Reshaping an antibody against GTP cyclohydrolase

The starting design is an antibody Fv that meets GTP cyclohydrolase from Oxalobacteraceae mostly through its VL domain.

Target: MFIISFTYTKSASEIDPLLTAHRQYLQEHFASGSFVMSGRKVPRNGGIILVDAMERADVEAIMQEDPYFIGDVATYEITEFVPSMTAEILSSFQPVKQN

Starting design: VH: QVQLVETGGGLVQPGGSLRLSCEASEISDNNYTDTWVRQAPGKGLEWVSLIDSFGSKYLSDSLKGRFTVSRDNSKNTMNLEMNSLRAGDTAVYYCARDYYVGFDLESVWGQGTTVTVSS VL: AIQLTQSPSSLSASVGDRVTITCQATHDNFGERNWYQQKPGKAPKLLIYDIDALATGVPSRFSGSGFGTTFTFTISSLQPEDIATYFCHQDDDDSQIFGPGTKVEIK

Computed backbone of the complex, before any changes:
């Protein structure tokens, strides 16, 4: 699984016009199942997206569709991790043991 | 949809204390933020306090030291303890709960409880 | 601390008119910017959250927009049931502030 972490590099005046498009972008990828969770950072200087994908290149392509990326209003970092431990409601993301 | 009911309002003398309660009609499966907002007669809305989805408590700077807020998740209640009451605390006190259903924000408000501080 | 102003403080318009209310913040931040409706004797009702998102069940004649310290609320075609006071609001994770309100009346 992957985490996209983006941090704003522009003022609210430049980011706010892109908000509706960014929200629609998130909803589209939630509908497809690629996005599992998203939220604002604390402090409110960017956002986090939890992505269910097999390859980093797929995540990079999805990230580059973000209106915030296209508009150059944020910097992006991608972290890959293995969800070896989860709460029960997220257990479908755990690696399956093969016996 | 959850419903909120405030209780505990009434007439109190200056320097007195009251405890307001906000009871939710059902336990939410989602994370939520609970808020107290007050409105003096003929005036606008004034934020009093909130408890976020992590249980962190925040109060308006002007009310710190006199008011405290708490939440009992097992009873699905939020409480506002008001001490050293003044005439300026006379208001209708509303509780509100904000939570998400899918991508949509739900904001639910009670009908309010009236606090009157008068000698 | 952030302070909010609203303009106008009151307005009177005809049914069907376009109505616009402006909120101005003292600081440029990323706080959630919202709009509430309050009818006399009733609790506030959230109409618009996060600048331009409609709350559940809110008619499409209501809309929001904004950039930085300025955000606006629009009723595209005023209806008799829209007589209310409208409050702008800014939500930071540890505090909130309301604007002074704008009373909207029908001519």
């Amino acid at each position: 699984m992957f985490i996209i972490s983006f941090t704003y590099t522009k003022s609210a005046s430049e980011i706010d016009p892109l908000l509706t498009a960014h929200r629609q972008y998130l909803q589209e990828h939630f509908a497809s199942g690629s996005f599992v969770m998203s939220g604002r950072k604390v402090p409110r200087n960017g956002g986090i997206i939890l992505v269910d994908a097999m390859e980093r290149a797929d995540v990079e392509a999805i990230m580059q569709e973000d209106p915030y990326f296209i508009g150059d209003v944020a910097t992006y970092e991608i972290t890959e991790f293995v969800p070896s431990m989860t709460a029960e409601i997220l257990s479908s993301f755990q690696p399956v043991k093969q016996n | 949809q959850v419903q909120l009911v405030e209780t505990g309002g009434g007439l109190v003398q200056p320097g007195g204390s009251l405890r307001l309660s906000c009871e939710a009609s059902e336990i939410s499966d989602n994370n939520y933020t609970d808020t107290w907002v007050r409105q003096a007669p003929g005036k606008g809305l004034e934020w009093v306090s909130l408890i976020d989805s992590f249980g962190s408590k925040y109060l308006s700077d002007s009310l710190k030291g006199r008011f405290t807020v708490s939440r009992d998740n097992s009873k699905n209640t939020m409480n506002l303890e008001m001490n050293s009451l003044r005439a300026g605390d006379t208001a209708v006190y509303y509780c509100a709960r904000d939570y998400y259903v899918g991508f949509d924000l739900e904001s639910v408000w009670g009908q309010g409880t009236t606090v009157t501080v008068s000698s | 601390a952030i302070q909010l102003t609203q303009s106008p403080s009151s307005l009177s318009a005809s049914v069907g008119d376009r109505v616009t209310i402006t909120c101005q913040a003292t600081h440029d931040n990323f706080g959630e910017r919202n709009w509430y409706q309050q009818k006399p004797g009733k609790a506030p009702k959230l109409l618009i959250y996060d600048i331009d998102a409609l709350a559940t069940g809110v008619p499409s004649r209501f809309s929001g927009s904004g950039f930085g310290t300025t955000f606006t609320f629009t009723i595209s075609s005023l209806q008799p049931e829209d007589i209310a006071t409208y409050f702008c609001h800014q939500d930071d994770d540890d505090s909130q502030i309301f604007g002074p309100g704008t009373k909207v009346e029908i001519k």

Numbering runs sequentially along each chain. Binder residues carry a VH or VL label, and unlabelled ones belong to the target. Every structure and outcome here is calculated, with nothing measured.

CDR-L2 lies along the target's helical surface at D16, L19, T20 and R23, helped by framework residues VL F67 and VL G68. CDR-L1 packs around Y8, A12 and I15, CDR-L3 reaches R44, and VH F103 rests on the target's Q27 and F30. This design is the first baseline, and any design that beats the baseline replaces it.

1. What does D to P at position 52 of VL, in CDR-L2, do? Result: predicted binding is weaker. VL D52 hydrogen bonds to T20 and forms a salt bridge with R23. Proline's side chain can do neither, which may be why the design finds no reliable pose.

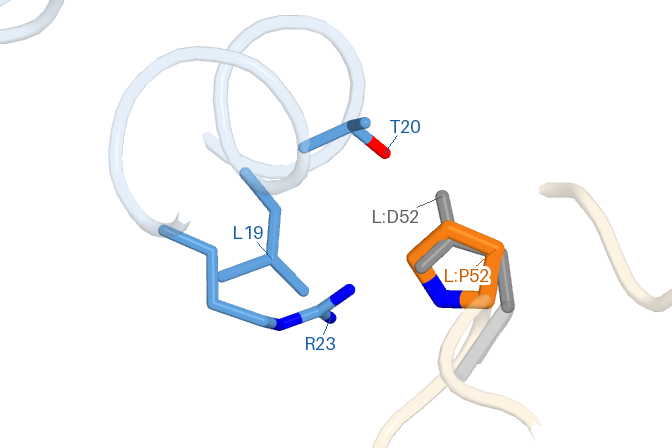
VL D52P laid onto the earlier pose near L19, T20 and R23, with the old side chain gray, the new one orange and the target blue. Only one of the repeated predictions is pictured each time, with dashes for its possible hydrogen bonds; the description keeps to bonds found in a majority of the models.

2. How about I to L at neighboring position 51 of VL? Result: the design is a poorer predicted binder. VL I51 packs against D16 and L19, and with leucine the placement becomes uncertain. The two residues are isomers, so the position of the branch probably matters.

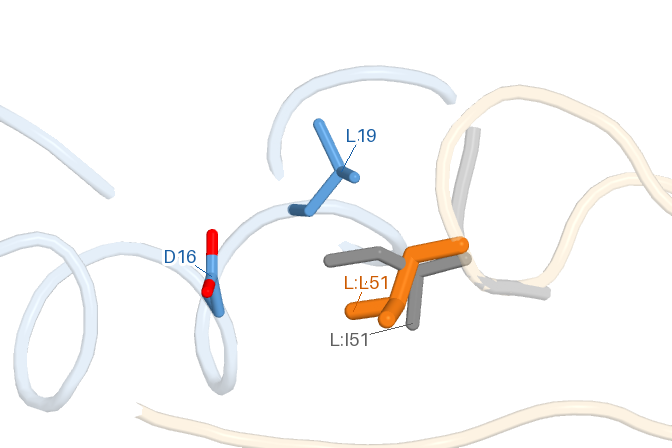
VL I51L laid onto the earlier pose, with D16 and L19.

3. What follows from F to Q at position 103 of VH, in CDR-H3? Result: the swap is computed to be unfavorable. The ring lies against the target's Q27 and F30. Flexible, polar glutamine is likely a poor stand-in for that flat surface, and no dependable pose emerges.

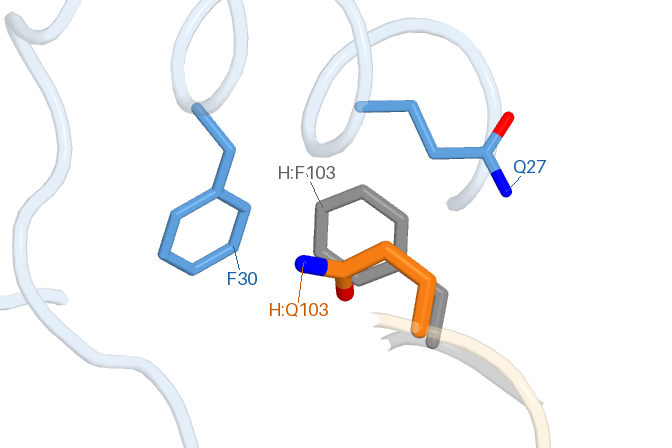
VH F103Q beside the target's Q27 and F30.

4. What about F to L at position 103 of VH, with R to Q at position 33 of VL? Result: predicted affinity decreases. The pair removes both the ring on Q27 and the CDR-L1 salt bridge to D16. The complex is modelled without confidence, and either swap could be responsible.

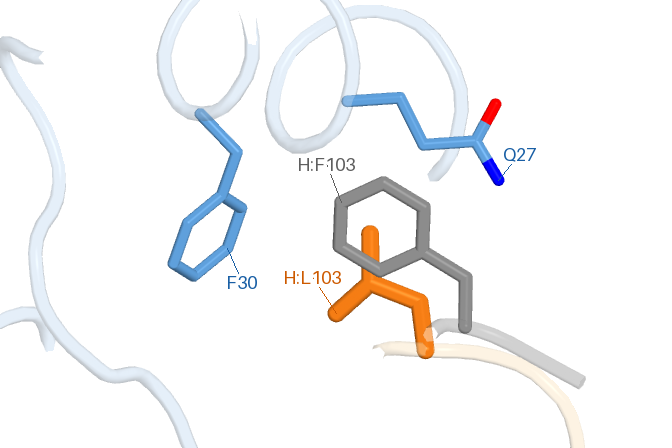
VH F103L laid onto the earlier pose, with the target's Q27 and F30.

5. How does D to E at position 28 of VL, in CDR-L1, fare? Result: predicted binding is stronger, making this the baseline. Glutamate keeps the packing on A12 and adds a hydrogen bond to S13, plausibly thanks to its extra reach. Elsewhere, VL F30 gains packing on R44 and VL F67 on D16. VL D91 trades its backbone hydrogen bond to R44 for a salt bridge, while VL D93 loses its own bridge.

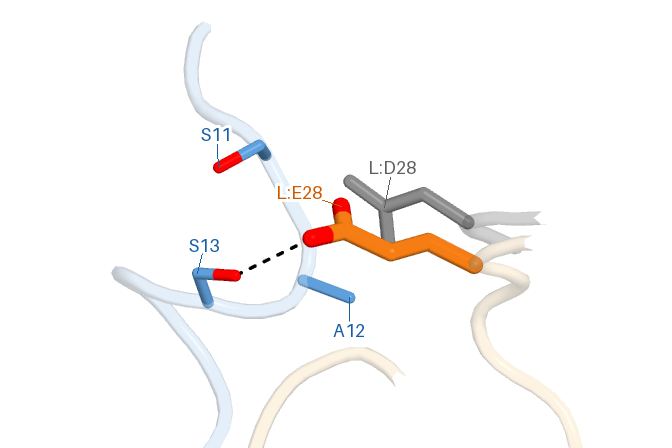
VL D28E with S11, A12 and S13.

6. What happens with D to Y at position 50 of VL, in CDR-L2? Result: the calculation disfavors it. The backbone hydrogen bond to R23 survives, but salt bridges with R23 and R40 give way to a hydrogen bond to R40. Charge and size change together, so this design cannot separate them.

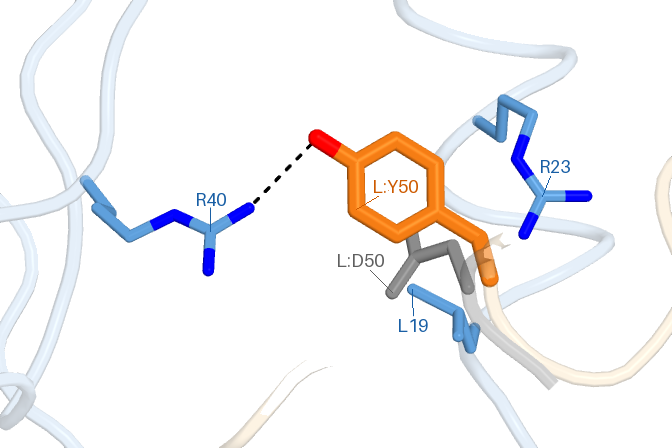
VL D50Y with L19, R23 and R40.

7. And D to E at position 52 of VL? Result: predicted affinity decreases. Glutamate keeps aspartate's contacts with T20 and R23. However, VL D50 loses its bridge to R40, while VL F30 gains a backbone hydrogen bond to R44. The longer side chain may nudge the loop, though the contacts offer no clear explanation.

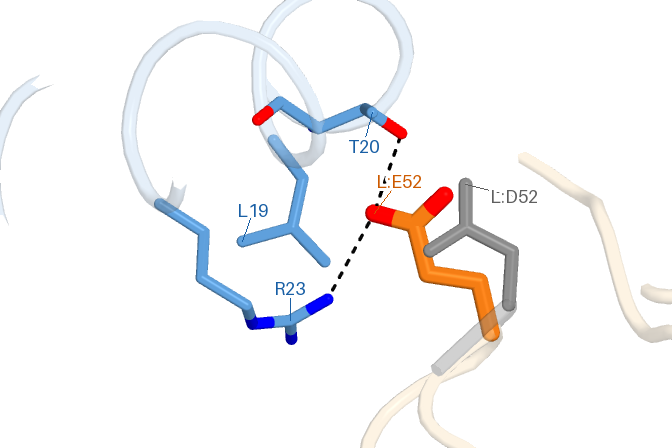
VL D52E with L19, T20 and R23.

8. What does E to R at position 32 of VL, in CDR-L1, bring? Result: a poorer predicted binder. The glutamate only grazes R40 and R44. Arginine packs against R40 but puts positive charge near both, which probably repels them. VL D50 also loses its salt bridge with R23.

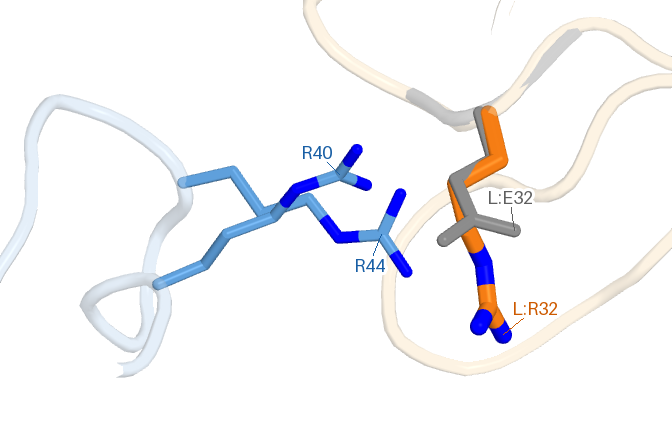
VL E32R with R40 and R44.

9. What about F to Q at position 30 of VL, in CDR-L1? Result: predicted binding is weaker. The phenylalanine nestles among Y8, S11, A12, I15 and R44. With glutamine the pose is unresolved, suggesting that this partly hydrophobic site needs a broad ring.

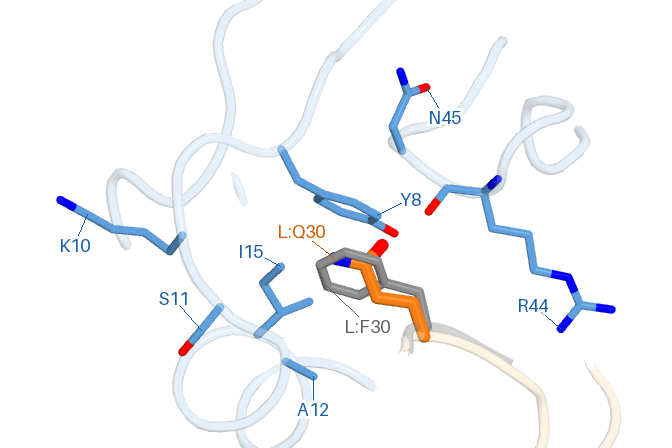
VL F30Q with Y8, K10, S11, A12, I15, R44 and N45.

10. How do F to V at position 30 and D to E at position 52 of VL combine? Result: the pair is computed to be unfavorable. Valine still touches Y8, A12 and R44 but no longer reaches S11 or I15. VL E52 keeps the R23 bridge and engages T20 more extensively. That swap is already disfavored alone, so valine's share is unclear.

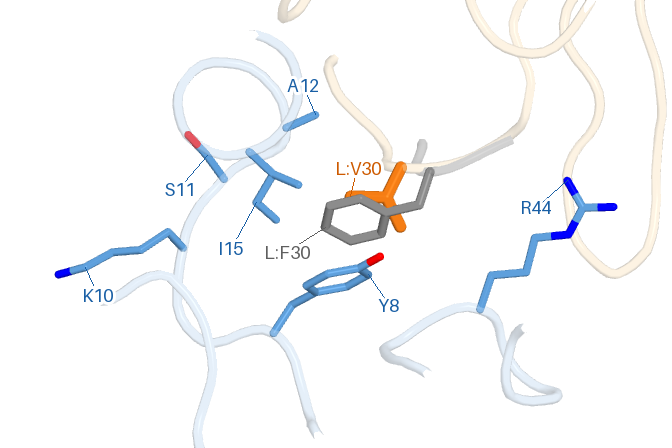
VL F30V with Y8, K10, S11, A12, I15 and R44.

11. What if VL takes E to R at position 32 and R to N at position 33? Result: predicted affinity decreases. The antibody adopts a different pose, in which VL R32 packs on L19 and takes over the D16 salt bridge from VL R33. VL N33 makes no lasting contact. Handing over that bridge apparently does not make up for the other changes.

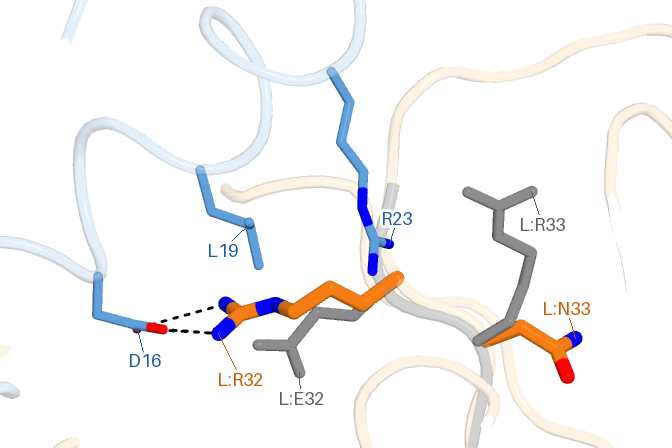
VL E32R and R33N with D16, L19 and R23, the old binder laid onto the new pose.

12. What comes of F to Y at position 103 of VH, with G to E at position 31 of VL? Result: predicted binding is much weaker. The ring on the target's Q27 and F30 gains a hydroxyl, and a CDR-L1 glycine that brushes R44 gains a charged side chain. With no trustworthy pose, the cause is hard to locate.

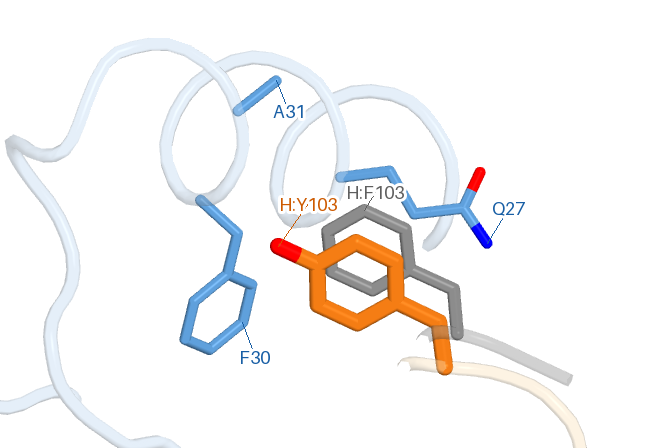
VH F103Y with the target's Q27, F30 and A31.

13. How about E to W at position 32 and A to H at position 53 of VL? Result: the calculation strongly disfavors the pair. The originals sit at the fringe, VL E32 near R40 and R44, and VL A53 of CDR-L2 near R23. Bulky rings may crowd those arginines, but the model settles on no clear arrangement.

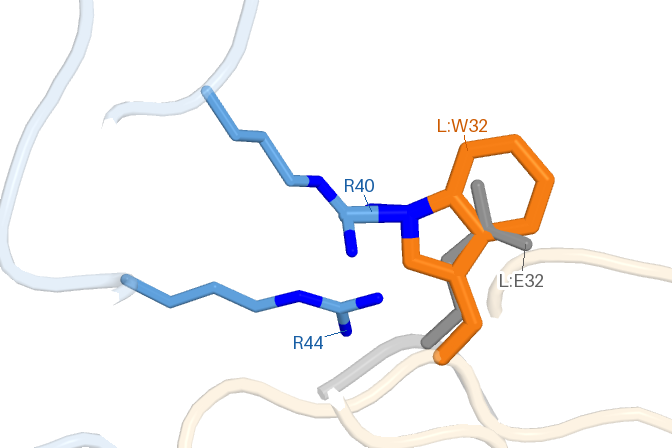
VL E32W with R40 and R44.

14. What does D to S at position 50 of VL do? Result: predicted affinity is about unchanged, and the baseline stays. Serine gives up the bridges to R23 and R40 but retains the backbone hydrogen bond to R23. The charge therefore looks dispensable, pointing to bulk as tyrosine's problem in design 6.

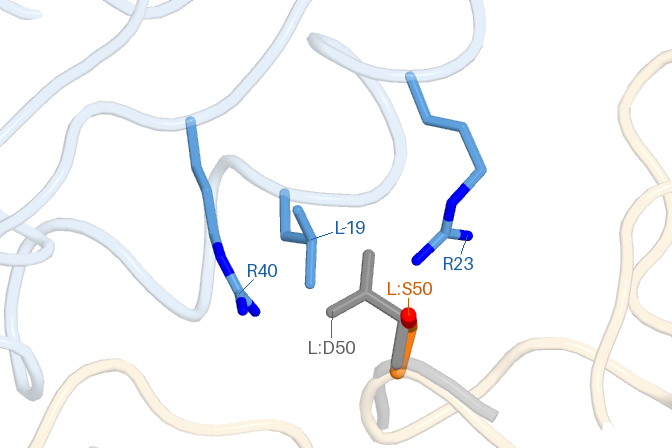
VL D50S with L19, R23 and R40.

15. What about D to Y at position 50 with D to H at position 52 of VL? Result: a far poorer predicted binder. Both acids facing R23 become rings, and no credible pose remains. Tyrosine alone costs less, so losing the aspartate that holds T20 and R23 probably adds to the damage.

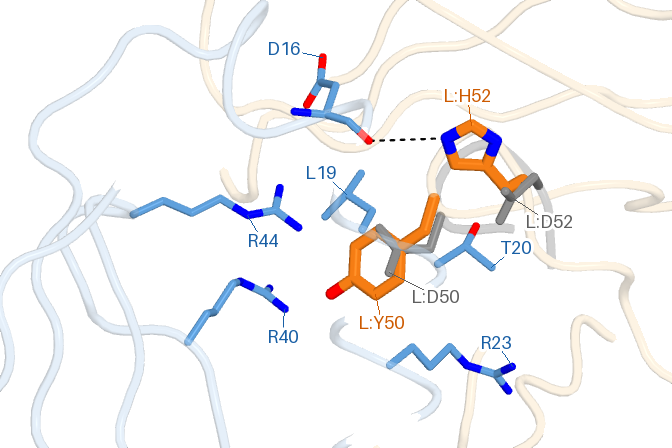
VL D50Y and D52H with D16, L19, T20, R23, R40 and R44.

16. How does G to E at position 31 of VL fare alone? Result: it is computed to be unfavorable. Glutamate turns a glancing contact with R44 into a salt bridge, so the contacts do not explain the loss. A long side chain may suit this loop poorly. The drop is smaller than in design 12, suggesting that VH Y103 contributes there.

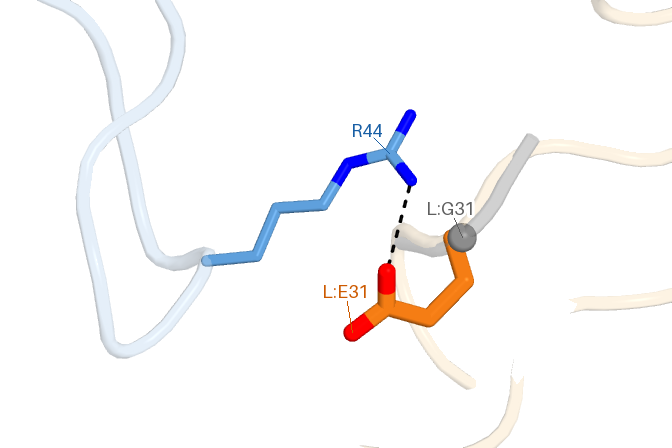
VL G31E with R44.

17. What follows from F to Y at position 30 and D to N at position 92 of VL? Result: predicted affinity increases, and both swaps join the baseline. Tyrosine preserves the ring's packing and adds a hydrogen bond to the K10 backbone. VL position 92, in CDR-L3, has no steady target contact before or after. VL D93 gains bridges to R40 and R44, while VL D50 loses its bridge to R40 and VL D91 its bridge to R44. The hydroxyl is a plausible contributor, but neither swap is tested alone.

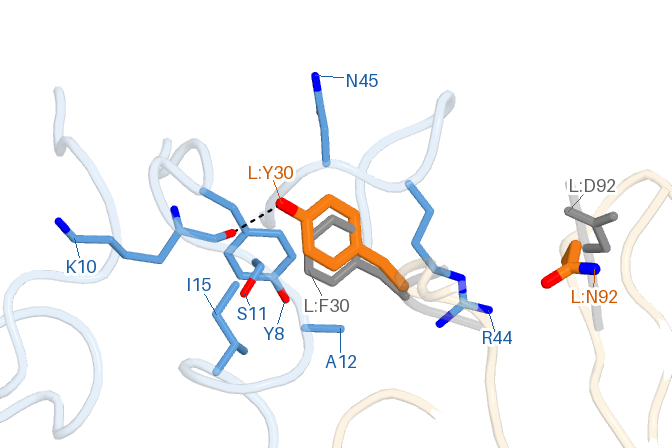
VL F30Y and D92N with Y8, K10, S11, A12, I15, R44 and N45.

18. What does G to A at position 31 of VL do? Result: the calculation favors it, and it becomes the baseline. Like glycine, alanine only skims R44. Nearby, VL E32 gains a salt bridge with R44, and VL R33 loses its bridge to D16. A methyl group may steady the loop without glutamate's bulk or charge.

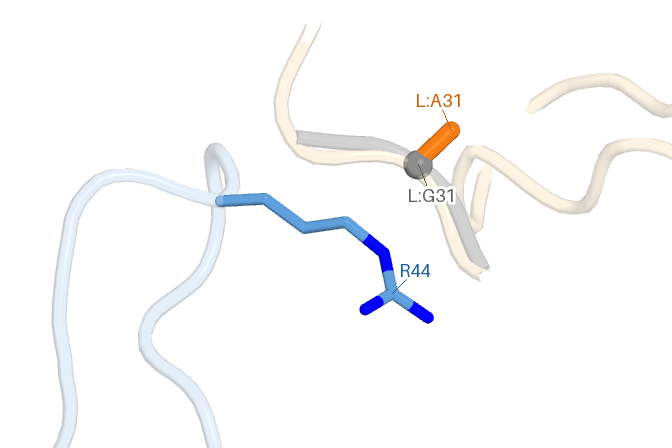
VL G31A with R44.

Design 18 is the best overall, a far better predicted binder than the start, with a confidently modelled interface. It carries four VL swaps: D to E at position 28, F to Y at position 30, G to A at position 31 and D to N at position 92.

Final design: VH: QVQLVETGGGLVQPGGSLRLSCEASEISDNNYTDTWVRQAPGKGLEWVSLIDSFGSKYLSDSLKGRFTVSRDNSKNTMNLEMNSLRAGDTAVYYCARDYYVGFDLESVWGQGTTVTVSS VL: AIQLTQSPSSLSASVGDRVTITCQATHENYAERNWYQQKPGKAPKLLIYDIDALATGVPSRFSGSGFGTTFTFTISSLQPEDIATYFCHQDNDDSQIFGPGTKVEIK

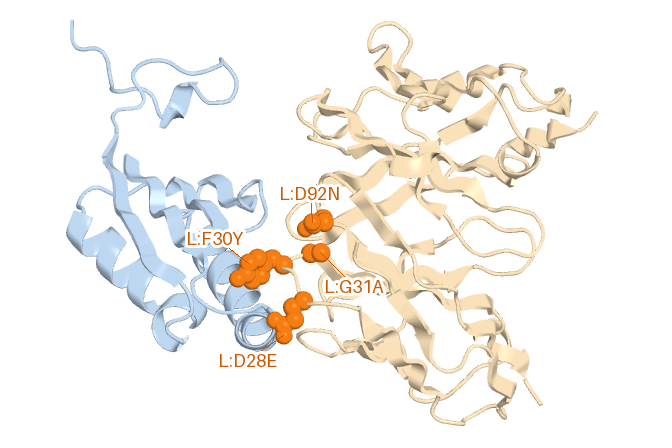
The whole final complex, target pale blue and binder pale orange, with side chains that differ from the start as orange spheres.

So what does this target want? The predictions favor an aromatic ring at VL position 30 among Y8, A12 and I15, with tyrosine also reaching the K10 backbone, and phenylalanine at VH position 103 against Q27 and the target's F30. Along the helix they favor VL E28 for S13, VL I51 for D16 and L19, and the short acid VL D52 for T20 and R23, while VL F67 and VL G68 add framework support. R40 and R44 pair with acids, VL D93 meeting both and VL E32 meeting R44.

Small side chains suit the spots in between: alanine at VL position 31, and aspartate or serine at VL position 50. The calculations argue against positive charge beside R40 and R44, bulky rings around R23, and even conservative swaps at VL positions 51 and 52. Salt bridges alone are a poor guide, since one can appear as predicted binding weakens or vanish at little cost.